Researcher: The site on the Planctomycetota transcriptional regulatory protein TcrA mixes greasy side chains with charges of both signs. How does a 77-residue minibinder cover the former while accommodating the latter?

The target is: MEESLSFKILIVEDQRALRMVMSRLLTKLGHQVEAVESGPAAIAALDQFCPEVIFSDISMPEMNGYELVRLLRQREELTGTYFVAMTGMGKQSDDDSVRDSRFDEHLVKPVDVERLQQLFEQLSRR

The starting binder is: NRSRRRARLEALKMLVDELAEMLEGGEIDPEELRYLVRYLFEQAKKLKDDDRREILRRLVEIVSAGMSRFIKEELRQ

Modelled complex:
Amino acid sequence: MEESLSFKILIVEDQRALRMVMSRLLTKLGHQVEAVESGPAAIAALDQFCPEVIFSDISMPEMNGYELVRLLRQREELTGTYFVAMTGMGKQSDDDSVRDSRFDEHLVKPVDVERLQQLFEQLSRR
Amino acid sequence: NRSRRRARLEALKMLVDELAEMLEGGEIDPEELRYLVRYLFEQAKKLKDDDRREILRRLVEIVSAGMSRFIKEELRQ
């Protein structure tokens, strides 16, 4: 008996170890996961993969998560996509950039298992 | 919230088992190992006392076995 939906998820994270943990966790939870290391790689991945949920690190070299989400929001195929920002503890004190609301939700790294379950439970009810 | 706390325990048990399999197969590099171990430790701290001890005990056993195997392999050369 299946209780939750399977989502197509894109993970954008430059730190290899975190990228691996997130991918393994979300795959175990039943989702279809693609993981890339940068904003430009995320944009390229969209040619082959249309995610329903995108997790993006904010602090990435060259193209940060705010720049990435601004570009991705322009794509019509991502109109319904749920954008989740992944931030470090110190980044939460930077209130002005967080008020931009281009992200639908913010999660503090390292991402909590219970918080992920809550997120997908909520998304499944929509 | 009871079902979510049980789900955390189940997820951590899964990750511990996958770590053990990755170490036995030689598929994990040292950086990934360190990160996964740290992640599991930090998540386990959010469990209730008995469940936390169970996860941490299993984690120590797996890491100890993995390190021992790695050292033995280096010594064969």

Modeller: All structures and binding effects here are computed predictions, not experimental findings.

Researcher: In binder helix 2, Gln43 touches target Val113 and hydrogen-bonds to its backbone. Should Gln43Glu bind worse than the parent sequence, our best so far?

Modeller: No, it is predicted to bind about the same, and is not kept. Glu43 still touches Val113 but loses the hydrogen bond and sits near the target's like-charged Asp112, apparently at little cost.

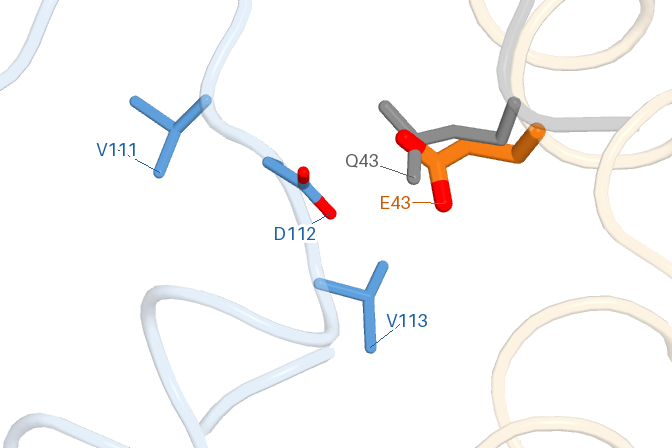
Gln43Glu, old side chain gray and new orange, with target Val111, Asp112 and Val113 in blue. Dashes in these pictures mark polar contacts in a single prediction; the text follows the consensus of the predictions, so the two can differ.

Researcher: Binder Ala11, in helix 1, grazes target Val113. Tyr39, in helix 2, meets target Val21, Leu25 and Pro110 and hydrogen-bonds to Val111's backbone. How does Ala11Arg with Tyr39Phe affect binding favourability?

Modeller: Predicted favourability goes down. No reliable pose emerges, so contacts cannot say which mutation is responsible.

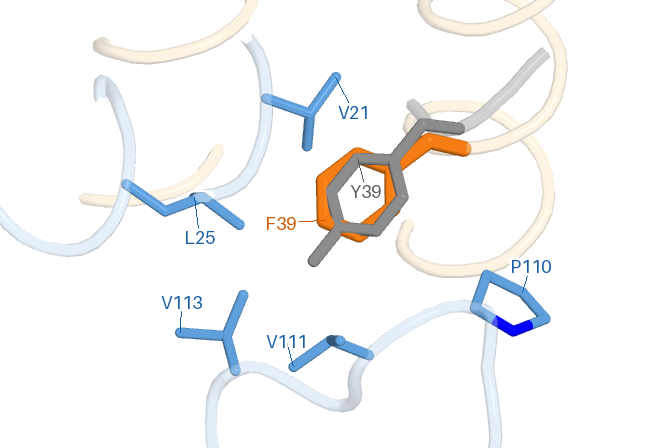
Tyr39Phe with target Val21, Leu25, Pro110 and Val111.

Researcher: Binder Glu18, in helix 1, forms a salt bridge with target Arg24. Is Glu18Asp, with Tyr39Glu at that same tyrosine, likely to hurt?

Modeller: Yes, it is expected to, and the pose is again uncertain. A shorter acid or a charge against greasy residues could be costly, but neither is isolated.

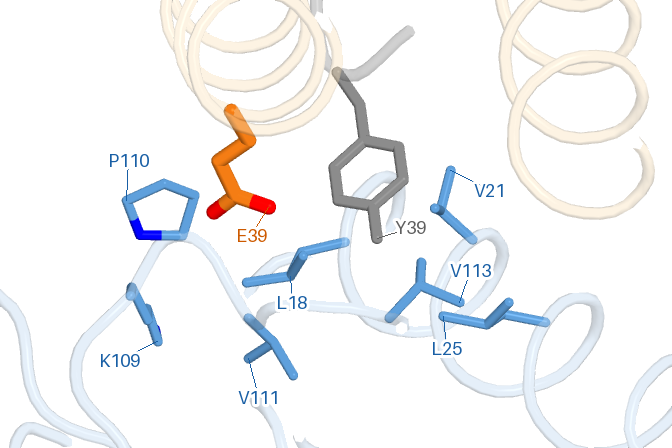
Tyr39Glu with target Val21, Leu25, Lys109 and Pro110.

Researcher: In helix 2, Tyr35 rests on target Ala17, Leu18 and Val21, while Lys46 pairs with target Asp112. Is the Tyr35Phe, Lys46Tyr candidate stronger or weaker?

Modeller: Neither; modelled binding is equivalent. Phe35 meets target Gln15, Ala17 and Leu18, while Tyr46 finds no lasting partner. The hydroxyl and salt bridge seem dispensable, unless the mutations offset each other.

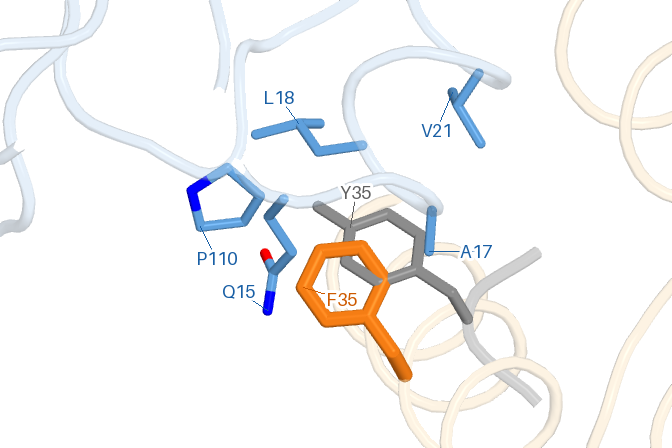
Tyr35Phe with target Gln15, Ala17 and Leu18.

Researcher: In binder helix 1, Met14 leans on target Lys28, and Met22 on target Arg24. Should Met14Ala with Met22Leu bind worse?

Modeller: No, it is predicted to bind far better, and becomes the parent sequence. Ala14 contacts target Arg24 and Lys28, and Leu22 meets target Met20. Less bulk may let the helix settle closer, though neither mutation can take sole credit.

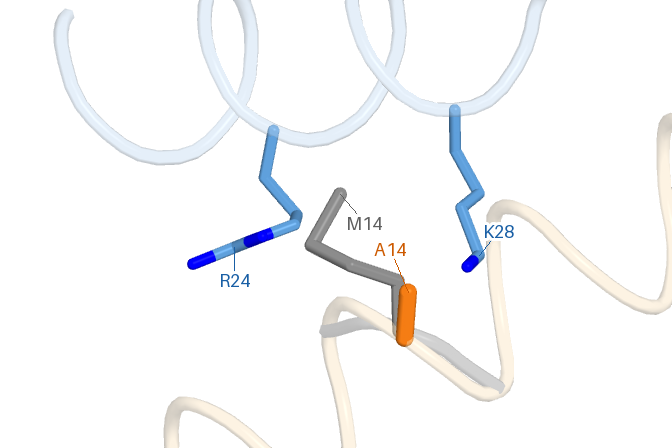
Met14Ala with target Arg24 and Lys28, the old binder overlaid on the new pose.

Researcher: Binder Tyr39 retains its original contacts. What does Tyr39Phe alone do to favourability?

Modeller: Computed favourability is about unchanged, so tyrosine stays. Phe39 lacks the hydrogen bond but lies against target Val21, Leu25 and Val113, suggesting the ring suffices. That casts suspicion on Ala11Arg earlier, albeit in another parent sequence.

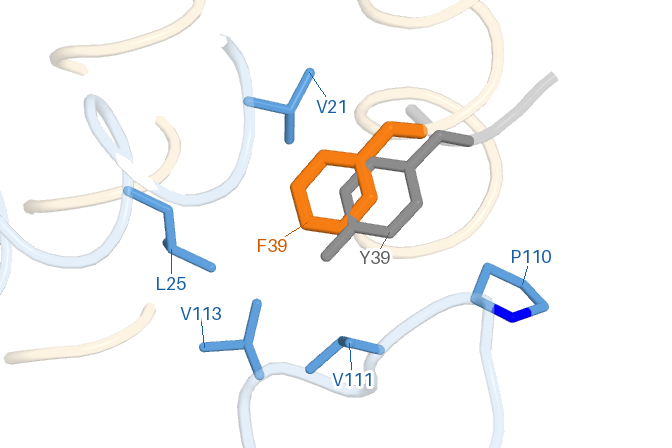
Tyr39Phe with target Val21, Leu25, Val111 and Val113.

Researcher: In helix 2, Glu32 bridges to target Arg16 and touches Ala17, while binder Tyr35 covers target Ala17 and Leu18. Is Glu32Asp with Tyr35Pro likely to hurt?

Modeller: Yes, predicted binding weakens. Asp32 keeps the bridge, but Pro35 loses target Leu18. Proline removes the ring and may distort the helix, although its share is uncertain.

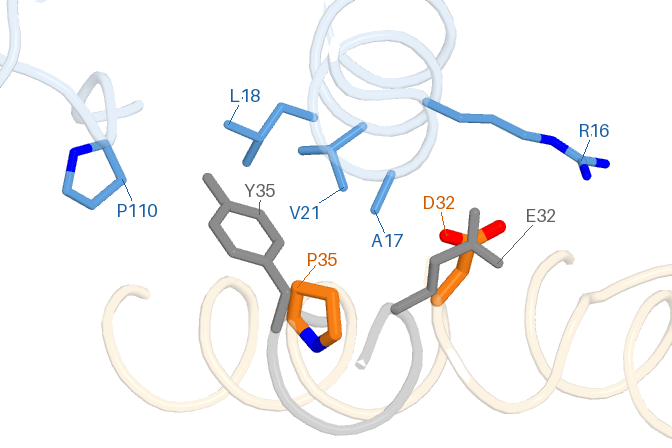
Glu32Asp and Tyr35Pro with target Arg16, Ala17 and Leu18.

Researcher: Ser3, early in binder helix 1, has no regular target partner. Is Ser3His stronger or weaker?

Modeller: Neither, in the prediction. His3 also makes no lasting contact, which probably explains it.

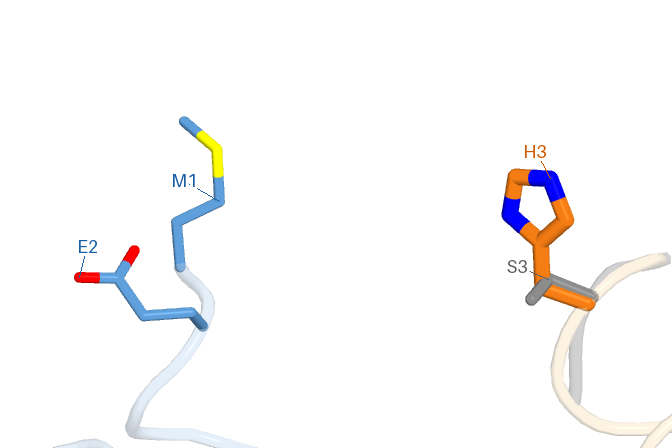
Ser3His with target Met1 and Glu2.

Researcher: Binder Ala11 now sits against target Leu25, Lys28 and Leu29. Should Ala11His bind worse?

Modeller: Yes, it is predicted to be far worse. His11 touches target Leu25 and Val113, losing Lys28 and Leu29, and binder Ala14 also loses target Lys28. The ring probably wedges the helices apart.

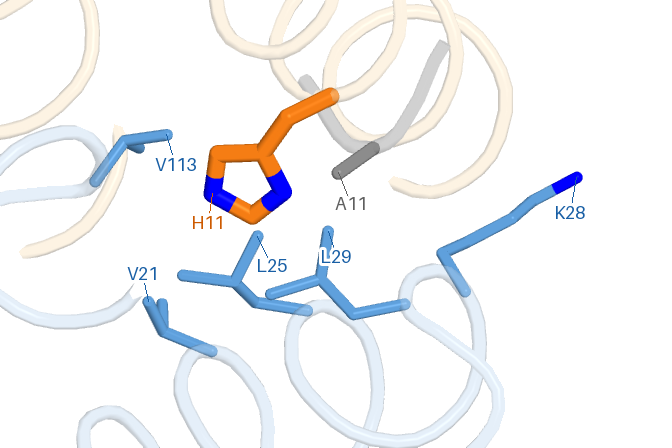
Ala11His with target Leu25, Lys28, Leu29 and Val113.

Researcher: Arg8, in helix 1, lies along target Val113 and pairs with Glu114. How does Arg8Phe affect favourability?

Modeller: It falls sharply in the model. Phe8 keeps target Val113 but cannot form the salt bridge, and binder Gln43 loses its hydrogen bond to the target backbone. This position seems to need a polar tip.

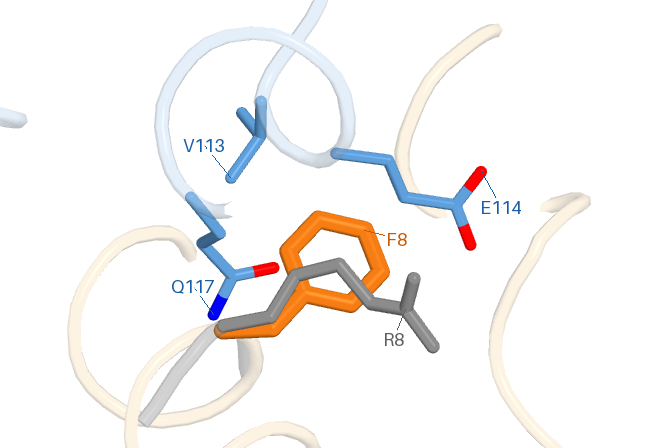
Arg8Phe with target Val113, Glu114 and Gln117.

Researcher: Binder Ser3 remains unengaged, and Glu32 still meets target Arg16 and Ala17. Is Ser3Ala with Glu32Asn likely to hurt?

Modeller: Yes, weaker binding is expected. Ala3 stays unengaged. Asn32 touches target Arg16, Ala17 and Met20 and hydrogen-bonds to Ala17's backbone, but its salt bridge is gone. That loss may contribute, as may reduced packing along binder helix 1.

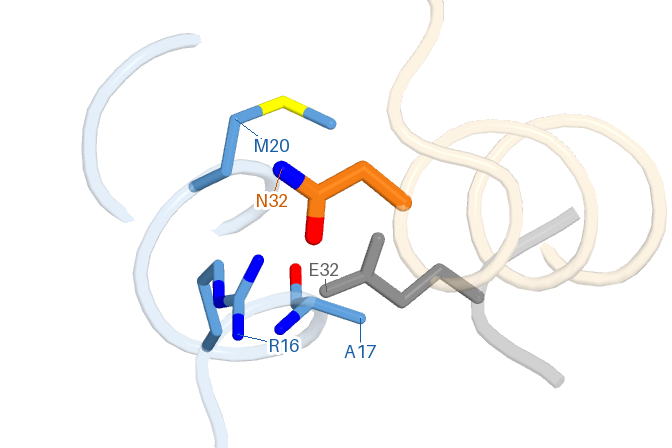
Glu32Asn with target Arg16, Ala17 and Met20.

Researcher: With binder Tyr35 on target Ala17 and Leu18, and binder Lys46 paired with target Asp112, is Tyr35Thr plus Lys46His stronger or weaker?

Modeller: Weaker, by prediction. Thr35 keeps both neighbours, while His46 only brushes Asp112. Since the Phe35, Tyr46 candidate tolerates losing that bridge, the missing ring is a plausible but unproven cause.

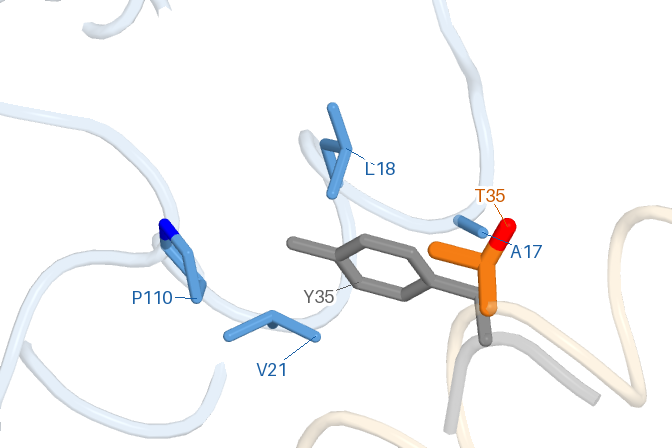
Tyr35Thr with target Ala17, Leu18 and Val21.

Researcher: Binder Leu15, in helix 1, presses on target Val21 and Arg24. Should Leu15Ala bind worse?

Modeller: No, predicted binding is far better, making this the parent sequence. Ala15 meets target Leu25, while binder Glu10 gains target Lys28 and binder Glu18 gains target Val21. Binder Arg8 trades its salt bridge for a hydrogen bond to target Gln117, and binder Glu32 loses its bridge. A closer fit probably outweighs those lost charge pairs.

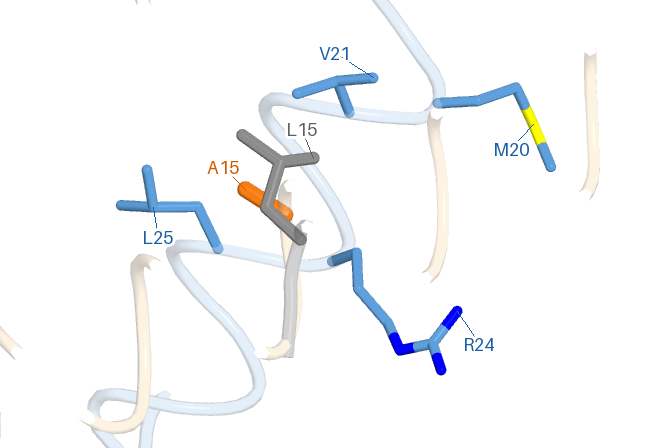
Leu15Ala with target Val21, Arg24 and Leu25.

Researcher: Binder Glu32 now touches only target Ala17. How does Glu32Asn alone affect favourability?

Modeller: It is essentially unaffected in the model, so glutamate stays. Asn32 hydrogen-bonds to target Gln15 and touches Leu18. With no salt bridge left to lose, charge here may matter little.

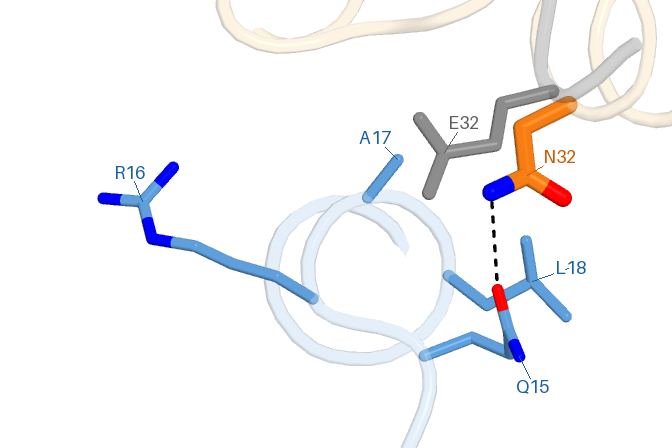
Glu32Asn with target Gln15, Ala17 and Leu18.

Researcher: Binder Tyr39 now rests on target Pro110, still bonded to Val111's backbone. Is Tyr39Phe likely to hurt here?

Modeller: No, predicted binding stays about the same, and the mutation is not adopted. Phe39 nestles among the target's Met22, Leu25, Pro110 and Val113, so nonpolar contact may compensate for the hydrogen bond.

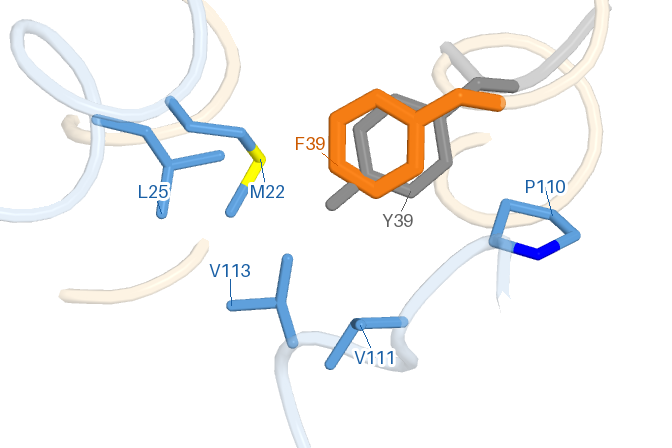
Tyr39Phe with target Met22, Leu25, Pro110 and Val113.

Researcher: Leu36, in helix 2, fits against target Ala17, Leu18 and Val21. Is Leu36Tyr stronger or weaker?

Modeller: Much weaker, as modelled. Tyr36 retains only Val21, and binder Glu18 loses target Met20 and Val21. The ring is probably too bulky, and binder Glu32's restored bridge to target Arg16 does not rescue it.

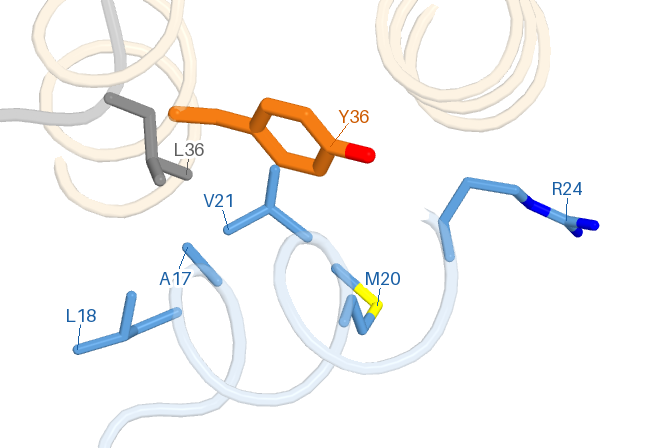
Leu36Tyr with target Ala17, Leu18, Met20 and Val21.

Researcher: Binder Glu21, in helix 1, forms a salt bridge with target Arg24. Should Glu21Asp bind worse?

Modeller: No, about the same is predicted, so the parent sequence stands. Asp21 has no stable target contact; the bridge may be redundant because binder Glu18 also pairs with Arg24.

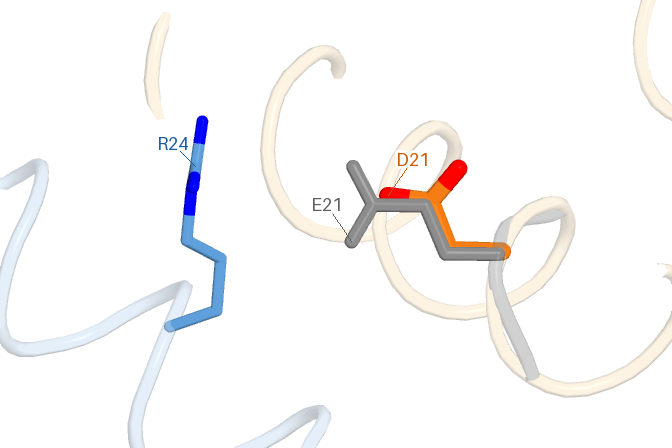
Glu21Asp with target Arg24.

Researcher: Which candidate is best overall?

Modeller: The one carrying Met14Ala, Leu15Ala and Met22Leu, with a confidently modelled interface and predicted binding far better than the start.

Its sequence is: NRSRRRARLEALKAAVDELAELLEGGEIDPEELRYLVRYLFEQAKKLKDDDRREILRRLVEIVSAGMSRFIKEELRQ

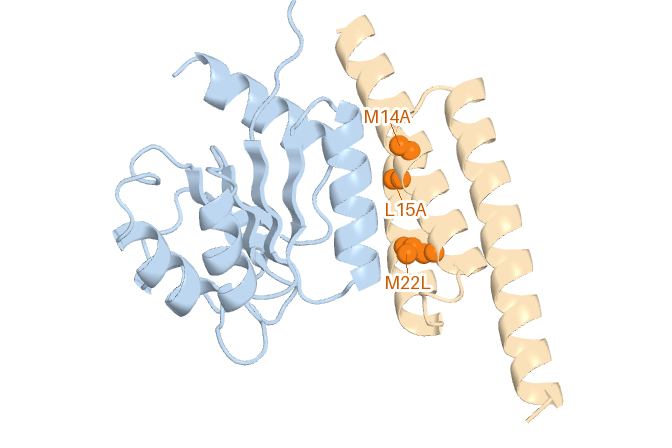
The final complex, target pale blue and binder pale orange, with the mutated side chains as orange spheres.

Researcher: What does this target want from a binder?

Modeller: The predictions favour small side chains where helix 1 crosses target Arg24, Leu25, Lys28 and Leu29, with alanine at binder positions 11, 14 and 15. Flanking them, binder Arg8 offers a long, polar side chain to target Val113, Glu114 and Gln117, binder Glu18 pairs with target Arg24, and binder Leu22 covers target Ala17 and Met20. The evidence for positions 14, 18 and 22 comes only from paired mutations.

On helix 2, they favour leucine at 36 against target Ala17, Leu18 and Val21, either tyrosine or phenylalanine at 39, and probably an aromatic ring at 35. The polar contacts at 21, 43 and 46 look more negotiable. They argue against bulky rings at 11 or 36 and phenylalanine at 8, and less certainly against proline or threonine at 35 and an acid at 39.